The target is a peptidase from Pseudomonadota.

Target sequence: MTLGARCARWPLALATCSLIALSWTTLSTSPPRLAYNASDSVPIGWYLITPTETLGAGALVLVHLPPAAMAFAAQRGYLPTNVPLLKTVVAVPPQNVCVRGDQVLVDGQIVTKRLHRDREGRALPTWQACRRLAGDELFLLSTTNPESFDSRYFGPVSAGAVIGRAQPLWLESRR

Starting antibody Fv, with heavy (HC) and light (LC) chains each numbered sequentially: VH: QVQLVQSGAEVKKPGASVKVSCKASGYPFIALNMHWVRQAPGQGLEWMGYIFNFNGDTKYNEKFRGKATMTSDTSASTAYMELSSLRSDDTAVYYCARQDDDSPALAYWGQGTTVTVSS VL: DIVMTQSPSTLSASVGDRVTITCKASQDISDDLAWYQQKPGKAPKLLISDATSLQSGVPSRFSGSGSGTEFTLTISSLQPDDFATYFCQQYEEEPFTFGQGTKLEIK

Predicted structure:
Amino acid sequence: MTLGARCARWPLALATCSLIALSWTTLSTSPPRLAYNASDSVPIGWYLITPTETLGAGALVLVHLPPAAMAFAAQRGYLPTNVPLLKTVVAVPPQNVCVRGDQVLVDGQIVTKRLHRDREGRALPTWQACRRLAGDELFLLSTTNPESFDSRYFGPVSAGAVIGRAQPLWLESRR
Amino acid sequence: QVQLVQSGAEVKKPGASVKVSCKASGYPFIALNMHWVRQAPGQGLEWMGYIFNFNGDTKYNEKFRGKATMTSDTSASTAYMELSSLRSDDTAVYYCARQDDDSPALAYWGQGTTVTVSS
Amino acid sequence: DIVMTQSPSTLSASVGDRVTITCKASQDISDDLAWYQQKPGKAPKLLISDATSLQSGVPSRFSGSGSGTEFTLTISSLQPDDFATYFCQQYEEEPFTFGQGTKLEIK
């Protein structure tokens, strides 16, 4: 009679499955997330954020601002500290980006303009360069909000700052 | 009115270092890049690089990478350029220059800082 | 690196002369070129940006022309204050290289 030996393996099997499940959740660094966008940079509403290793031009991403840009935005009251934002990737390596005068160009084509001052008349920084993107650099803009604080002012952003690709789930209509 | 005021002349021995300052006034310091240009005695101009004062990002001419270090202090509206391991051929006038609003052309220049390296 | 070659290296001229200084780039730089004037012991002064755009406060006797690989600075009627060294600089591609300079001397 070996039924006792089989009954003793049931608790071990459950413990093993639990440890595997816990290990999977702790080792899985990239689960999908939900995010609500309240900013004017993209349509307001709910977005599904999926981690990704590859990003192309046109992708909508959830991203952390670079430290200097985040501190500046917080000081100016544009954004709270440590709030990630939705922005569109408009250029990737080896594309050329330029900011000259009021114009922002990608591969020689004007894609938007920049402001010299914010709504309170305070001077804005500008990344005034004309060069090819290299490494993991991304050039991030809002394609729908001309007053967005983005790469037109603080330059390219590392792909390492991207939390994930965003897809709209539930958008709000606002006037 | 835009002004760039540089620190005074320096005399150094080979192997020493020097830090040149460039205090800017009359415009928003973070808005435009600050460039550095070298002119050896009786020679032409050499572009050394620029610093984006907003975040401290730099672009160096490869000739000066490892020799020059550009930094800035936005609270003081001052850019710095440090030269390390000085040699006699580092003897030159060093200029800071603010680029134009619309292009990398150098619209405003500091008075220059003479660095002399003698054994 | 883009090499900028100026000619002539030295130019002797008299007050009232029309003078021309040429700058040649080793590759196409579109119109991304500036001209500077430097007097002895002084910082350079920007004269012209984007090949042809005259800077504020620069006398109208100065003009720039050219695009691509050949550029010209012209002084239509030389004045005593114009005796100096002149440099071109390209800013199409980093490093933003200067020409070797043209010394304009009184004849």

Every structure and effect described here comes from computational prediction rather than measurement.

## Design 1

The starting Fv, the first reference, receives HC p.Asn33Ala + p.Phe52Tyr + p.Asp100Ser. HC Asn33 hydrogen-bonds to the backbone of target Gln128, a residue HC Asp100 grazes, while HC Phe52 rests against target Thr126, Trp127 and Phe154. The predicted effect on binding: strongly unfavorable. The variant cannot be placed reliably, and no single mutation can be blamed.

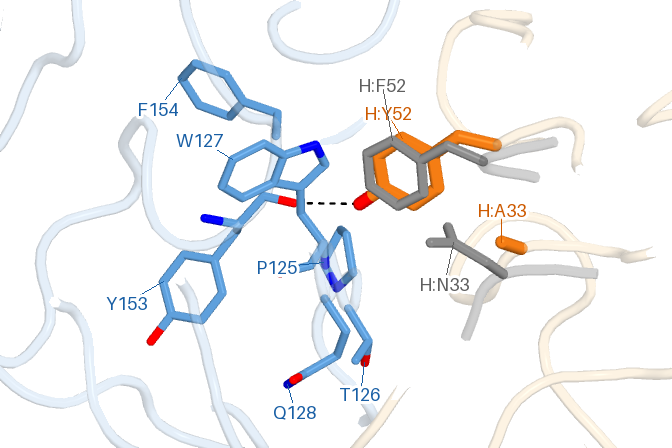
HC p.Phe52Tyr + p.Asn33Ala near target Thr126, Trp127 and Gln128, with old side chains gray, new ones orange and target residues blue. Here and below, any dashes link polar atoms that lie close in one sampled model; the text follows the consensus of the predictions, so the two can differ.

## Design 2

HC p.Ala31Val enlarges a CDR-H1 residue that only brushes target Leu124, Pro125 and Thr126. By the model's reckoning, the variant binds about as well as the reference, which stands. Valine nestles against target Phe72, Leu124 and Pro125, and its backbone hydrogen-bonds to Thr126. Contacts lost elsewhere, with target Ala123 and Gln128, may offset these gains.

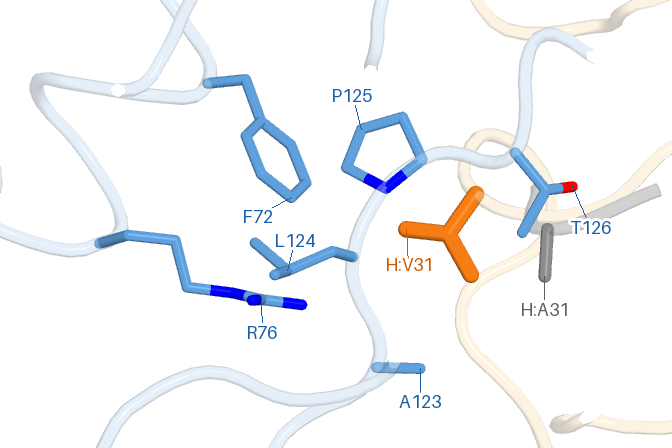
HC p.Ala31Val beside target Phe72, Leu124 and Pro125.

## Design 3

HC p.Ala31Val + p.Asn33Thr + p.Asp101Gln + p.Ser103Tyr combines changes in CDR-H1 and CDR-H3. In the latter, the Asp101 backbone bonds to target Gln128, and Ser103 skims target Arg100. With this combination, predicted binding gets better, making it the reference. HC Val31 again fills its hydrophobic site, Gln101 bonds to the backbone of target His116, and neighboring HC Asp102 gains bonds to target His116 and Gln128. HC Thr33 and Tyr103 make only glancing contact.

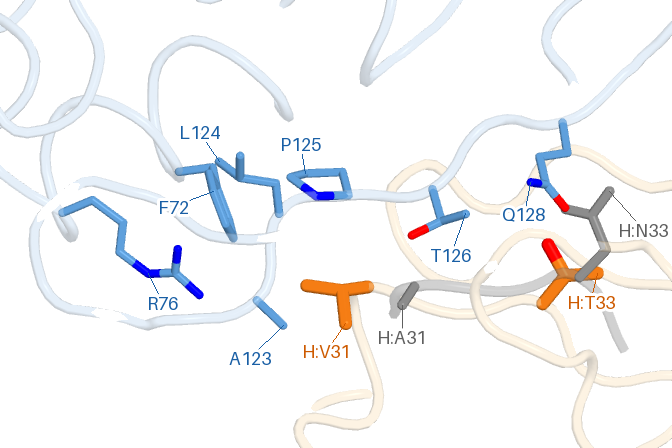
HC p.Ala31Val + p.Asn33Thr near target Phe72, Pro125 and Thr126.

## Design 4

HC p.Tyr103Ser reverts a residue that just reaches target Gln128. The revertant is a weaker predicted hit than the reference, so tyrosine stays. Serine touches Gln128 equally lightly, but the HC Asp102 backbone loses its bond to that residue. In this background, tyrosine may help by shaping the loop.

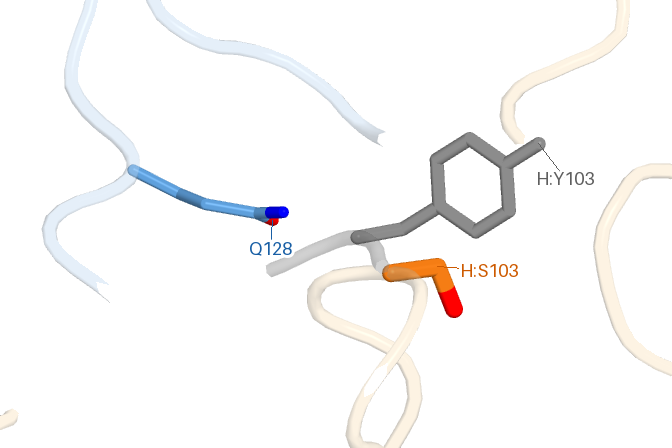
HC p.Tyr103Ser beside target Gln128.

## Design 5

HC p.Phe54Tyr adds a hydroxyl to a CDR-H2 ring seated among target Ala68, Ala69, Phe72, Pro125 and Phe154. The takeaway: modelled binding deteriorates sharply, and the mutation is dropped. No dependable binding geometry emerges. This nonpolar pocket probably lacks room or a hydrogen-bond partner for the hydroxyl.

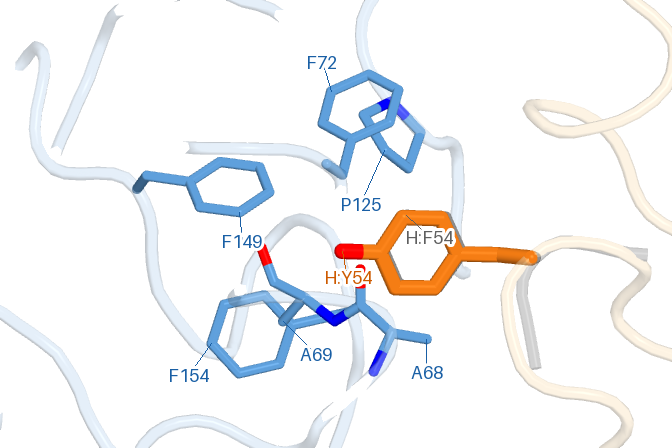
HC p.Phe54Tyr among target Ala68, Phe72 and Phe154.

## Design 6

This design carries HC p.Val31Phe + p.Phe52Gln + p.Asp102Thr + LC p.Asp32Glu. HC Val31 and Phe52 supply packing, HC Asp102 bonds to target Gly101, His116 and Gln128, and LC Asp32 forms a salt bridge with target Arg100. The set appears to impair predicted binding severely and is discarded. Its placement is uncertain, but crowding at HC 31 or loss of the ring at HC 52 could contribute.

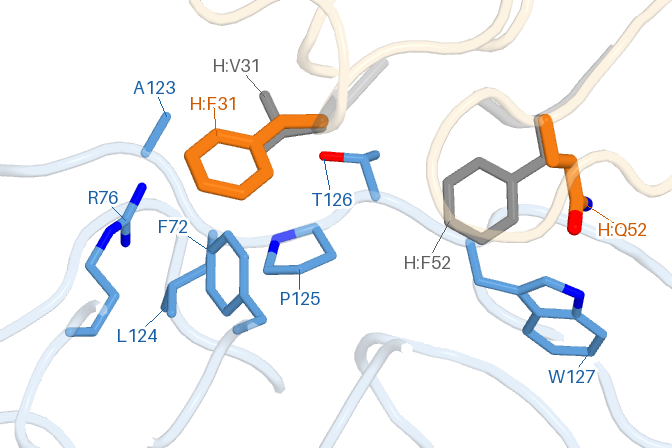
HC p.Val31Phe + p.Phe52Gln, overlaid on the reference pose, near target Phe72, Pro125 and Trp127.

## Design 7

HC p.Val31Arg + p.Gln99Leu + p.Gln101Asp + p.Tyr103Ser alters the packed valine and CDR-H3, where Gln101 bonds to target His116 and Gln128 while Gln99 and Tyr103 graze the surface. The computed effect: strongly unfavorable, leaving the reference in place. No trustworthy complex results. Arginine's charge plausibly suits the hydrophobic site poorly, though the serine is already costly alone.

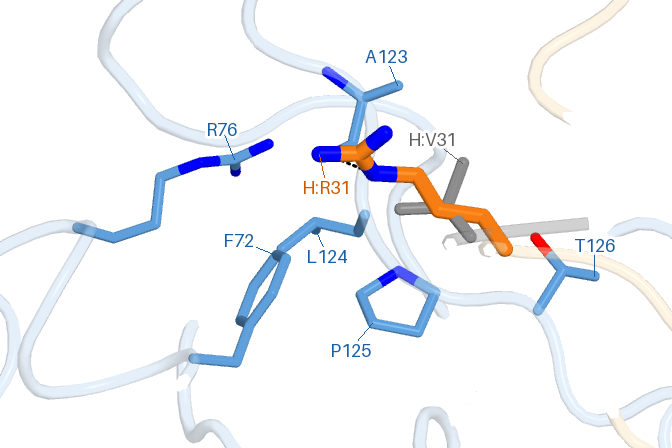
HC p.Val31Arg beside target Phe72, Arg76 and Leu124.

## Design 8

HC p.Leu32Asp replaces a CDR-H1 leucine lying against target Thr126. By the model's reckoning, this variant is a stronger binder, and it becomes the reference. Aspartate hydrogen-bonds to Thr126, whose polar groups probably suit a carboxylate better than a hydrocarbon. The HC Val31 backbone also gains a bond to that threonine, while CDR-H3 trades some bonds for others.

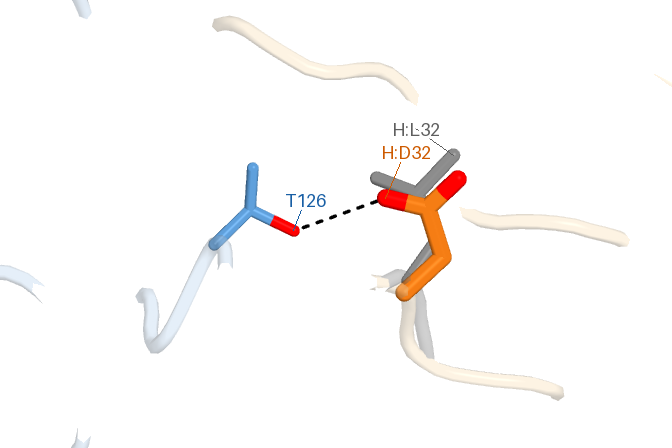
HC p.Leu32Asp beside target Thr126.

## Design 9

Next comes HC p.Asn55Asp + p.Gln101Asp + p.Ala107Asp. HC Asn55 brushes target Ala68 and Phe154, the HC Gln101 backbone bonds to target Arg114 and Gln128, and HC Ala107 has no persistent contact. With these aspartates, predicted binding gets better, and all are carried forward. Asp101 keeps the backbone bonds and the others add nothing, so contacts do not explain the gain. Longer-range attraction to the target's arginines is one possibility.

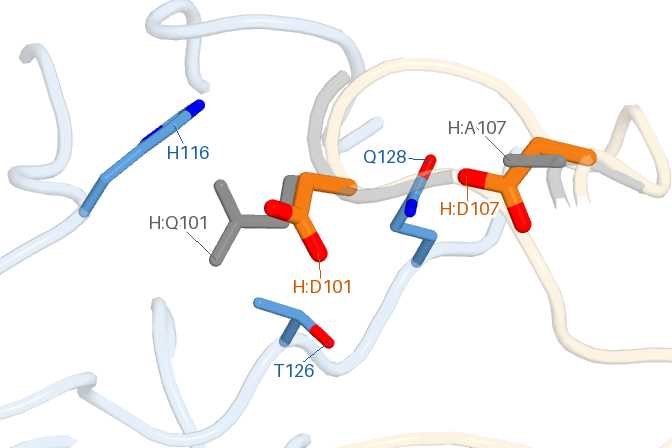
HC p.Gln101Asp + p.Ala107Asp with target His116, Thr126 and Gln128.

## Design 10

In HC p.Phe52Lys + p.Asp102Thr + p.Pro104Tyr, the outgoing phenylalanine covers target Thr126 and Trp127, the aspartate engages Gly101 and His116, and the proline leans on Arg100. The variant is a far weaker predicted hit than the reference and is set aside. Its contacts cannot be assigned reliably, but lost aromatic packing and a reshaped CDR-H3 are plausible causes.

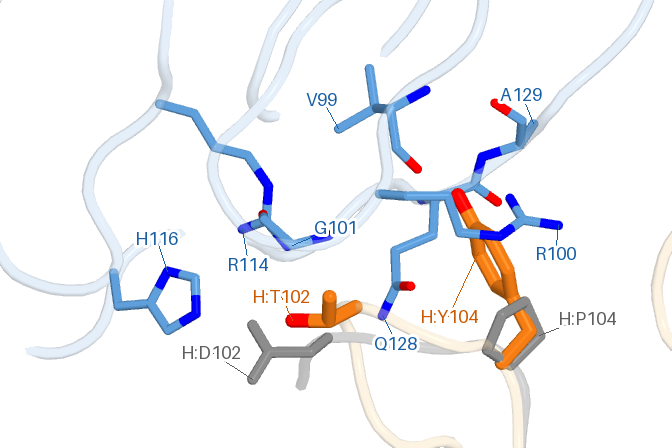
HC p.Asp102Thr + p.Pro104Tyr, overlaid on the reference pose, near target Arg100, Gly101 and His116.

## Design 11

HC p.Asp32Ser + p.Phe54Ser + p.Asp101Leu + p.Asp102Thr replaces the pocket-filling ring and aspartates that bond to target Thr126, Gln128 and His116, among others. The takeaway: expected binding deteriorates greatly, and the reference stands. The model settles on no clear arrangement. Serine at HC 54 would likely leave the pocket empty, although its effect is not isolated.

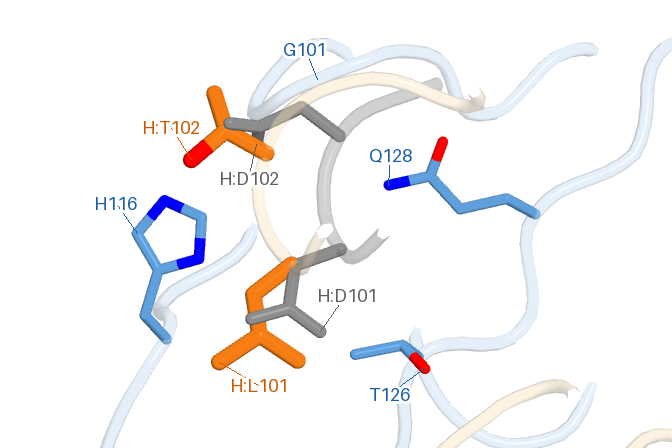
HC p.Asp102Thr + p.Asp101Leu near target Gly101, His116 and Gln128.

## Design 12

HC p.Tyr103Ser returns, now with the tyrosine's backbone bonded to target Gln128. The mutation appears to have little effect on predicted binding, and the reference keeps tyrosine. Serine preserves the bond, though HC Asp101 loses its link to target Arg114. Comparison with Design 4 suggests that the ring's value depends on the surrounding sequence.

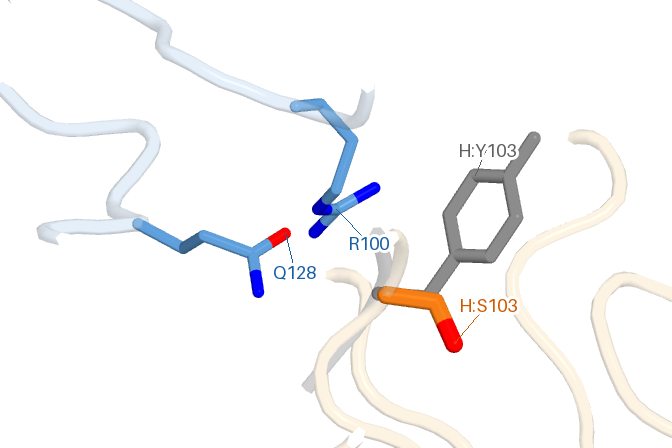
HC p.Tyr103Ser near target Arg100 and Gln128.

## Design 13

HC p.Val31Trp + p.Gln99Tyr + LC p.Asp32Tyr introduces large aromatics. The valine sits against target Phe72 and Ala123 through Pro125, the glutamine skims Thr126 and Gln128, and the aspartate pairs with Arg100. The predicted effect: strongly unfavorable, so none is kept. Tryptophan retains the packing, HC Tyr99 meets target Gln128, and LC Tyr32 meets target Cys98 and Cys130. However, the Arg100 salt bridge disappears, as do bonds from HC Asp101 to target Arg114 and Gln128 and from HC Asp102 to His116. The new contacts apparently cannot repay these polar losses.

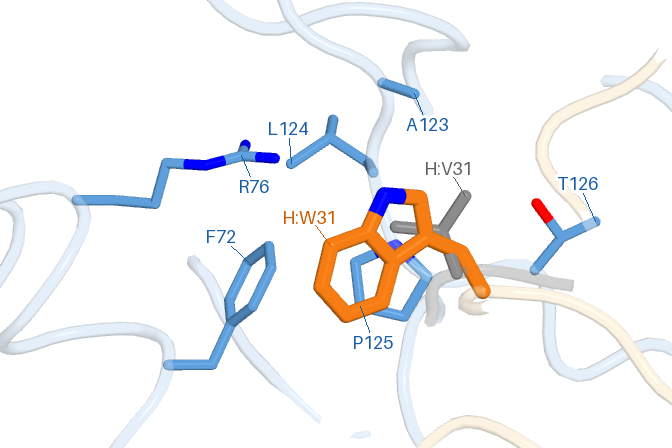
HC p.Val31Trp beside target Phe72, Ala123 and Pro125.

## Design 14

HC p.Phe54Ser + p.Asp101Glu + p.Asp102Arg + LC p.Glu92Asp changes the pocket ring, the aspartates facing target Gly101, Arg114, His116 and Gln128, and a CDR-L3 residue without lasting contact. By the model's reckoning, the variant is a much weaker binder, and it is not adopted. Its position on the target is unresolved. An emptied pocket or a positive charge near the target's arginines could be responsible.

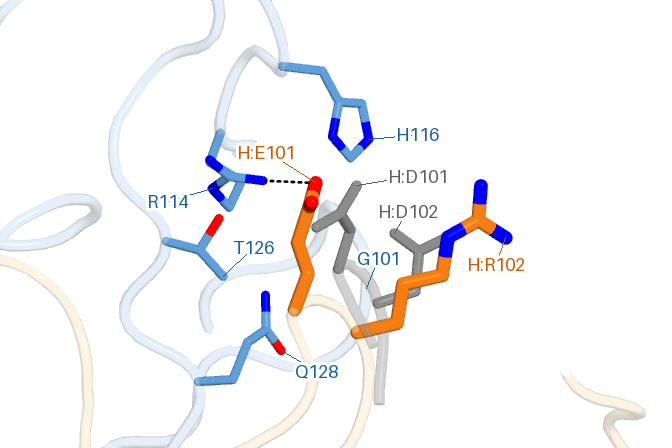
HC p.Asp102Arg + p.Asp101Glu near target Gly101, Arg114 and His116.

## What the target asks of a binder

Design 9 is the best overall, with a confidently modelled interface and far better predicted binding than the start. It carries HC p.Ala31Val + p.Leu32Asp + p.Asn33Thr + p.Asn55Asp + p.Ser103Tyr + p.Ala107Asp.

Final sequence: VH: QVQLVQSGAEVKKPGASVKVSCKASGYPFIVDTMHWVRQAPGQGLEWMGYIFNFDGDTKYNEKFRGKATMTSDTSASTAYMELSSLRSDDTAVYYCARQDDDYPALDYWGQGTTVTVSS VL: DIVMTQSPSTLSASVGDRVTITCKASQDISDDLAWYQQKPGKAPKLLISDATSLQSGVPSRFSGSGSGTEFTLTISSLQPDDFATYFCQQYEEEPFTFGQGTKLEIK

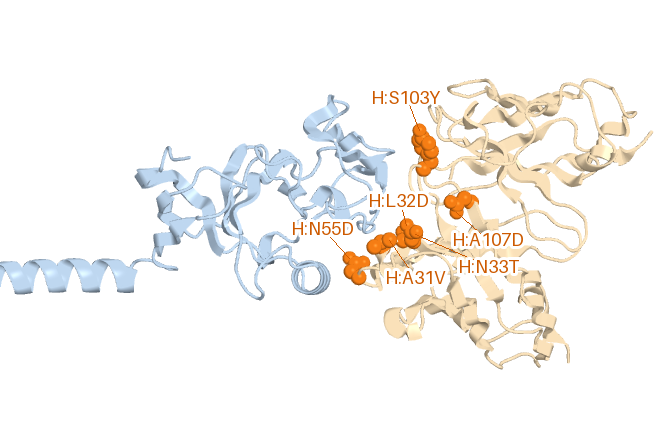
The final complex, with the target pale blue, the binder pale orange and side chains that differ from the start as orange spheres.

The predictions favor a hydrophobic anchor bordered by polar contacts. HC Ile30, Val31 and Phe54 cover the patch around target Phe72, and HC Phe52 lies against target Thr126 and Trp127. Short acidic side chains suit the border: HC Asp32 for target Thr126, HC Asp102 for His116, and LC Asp32 for Arg100, which HC Pro104 also contacts. The CDR-H3 backbone holds target Gln128, so loop shape probably matters too.

The clearest thing to avoid is a hydroxyl on the HC Phe54 ring. Bulky or positive residues at HC 31, more polar ones at HC 52, and replacements for HC Asp102 or LC Asp32 also fare badly in the predictions, though they are tested only alongside other mutations.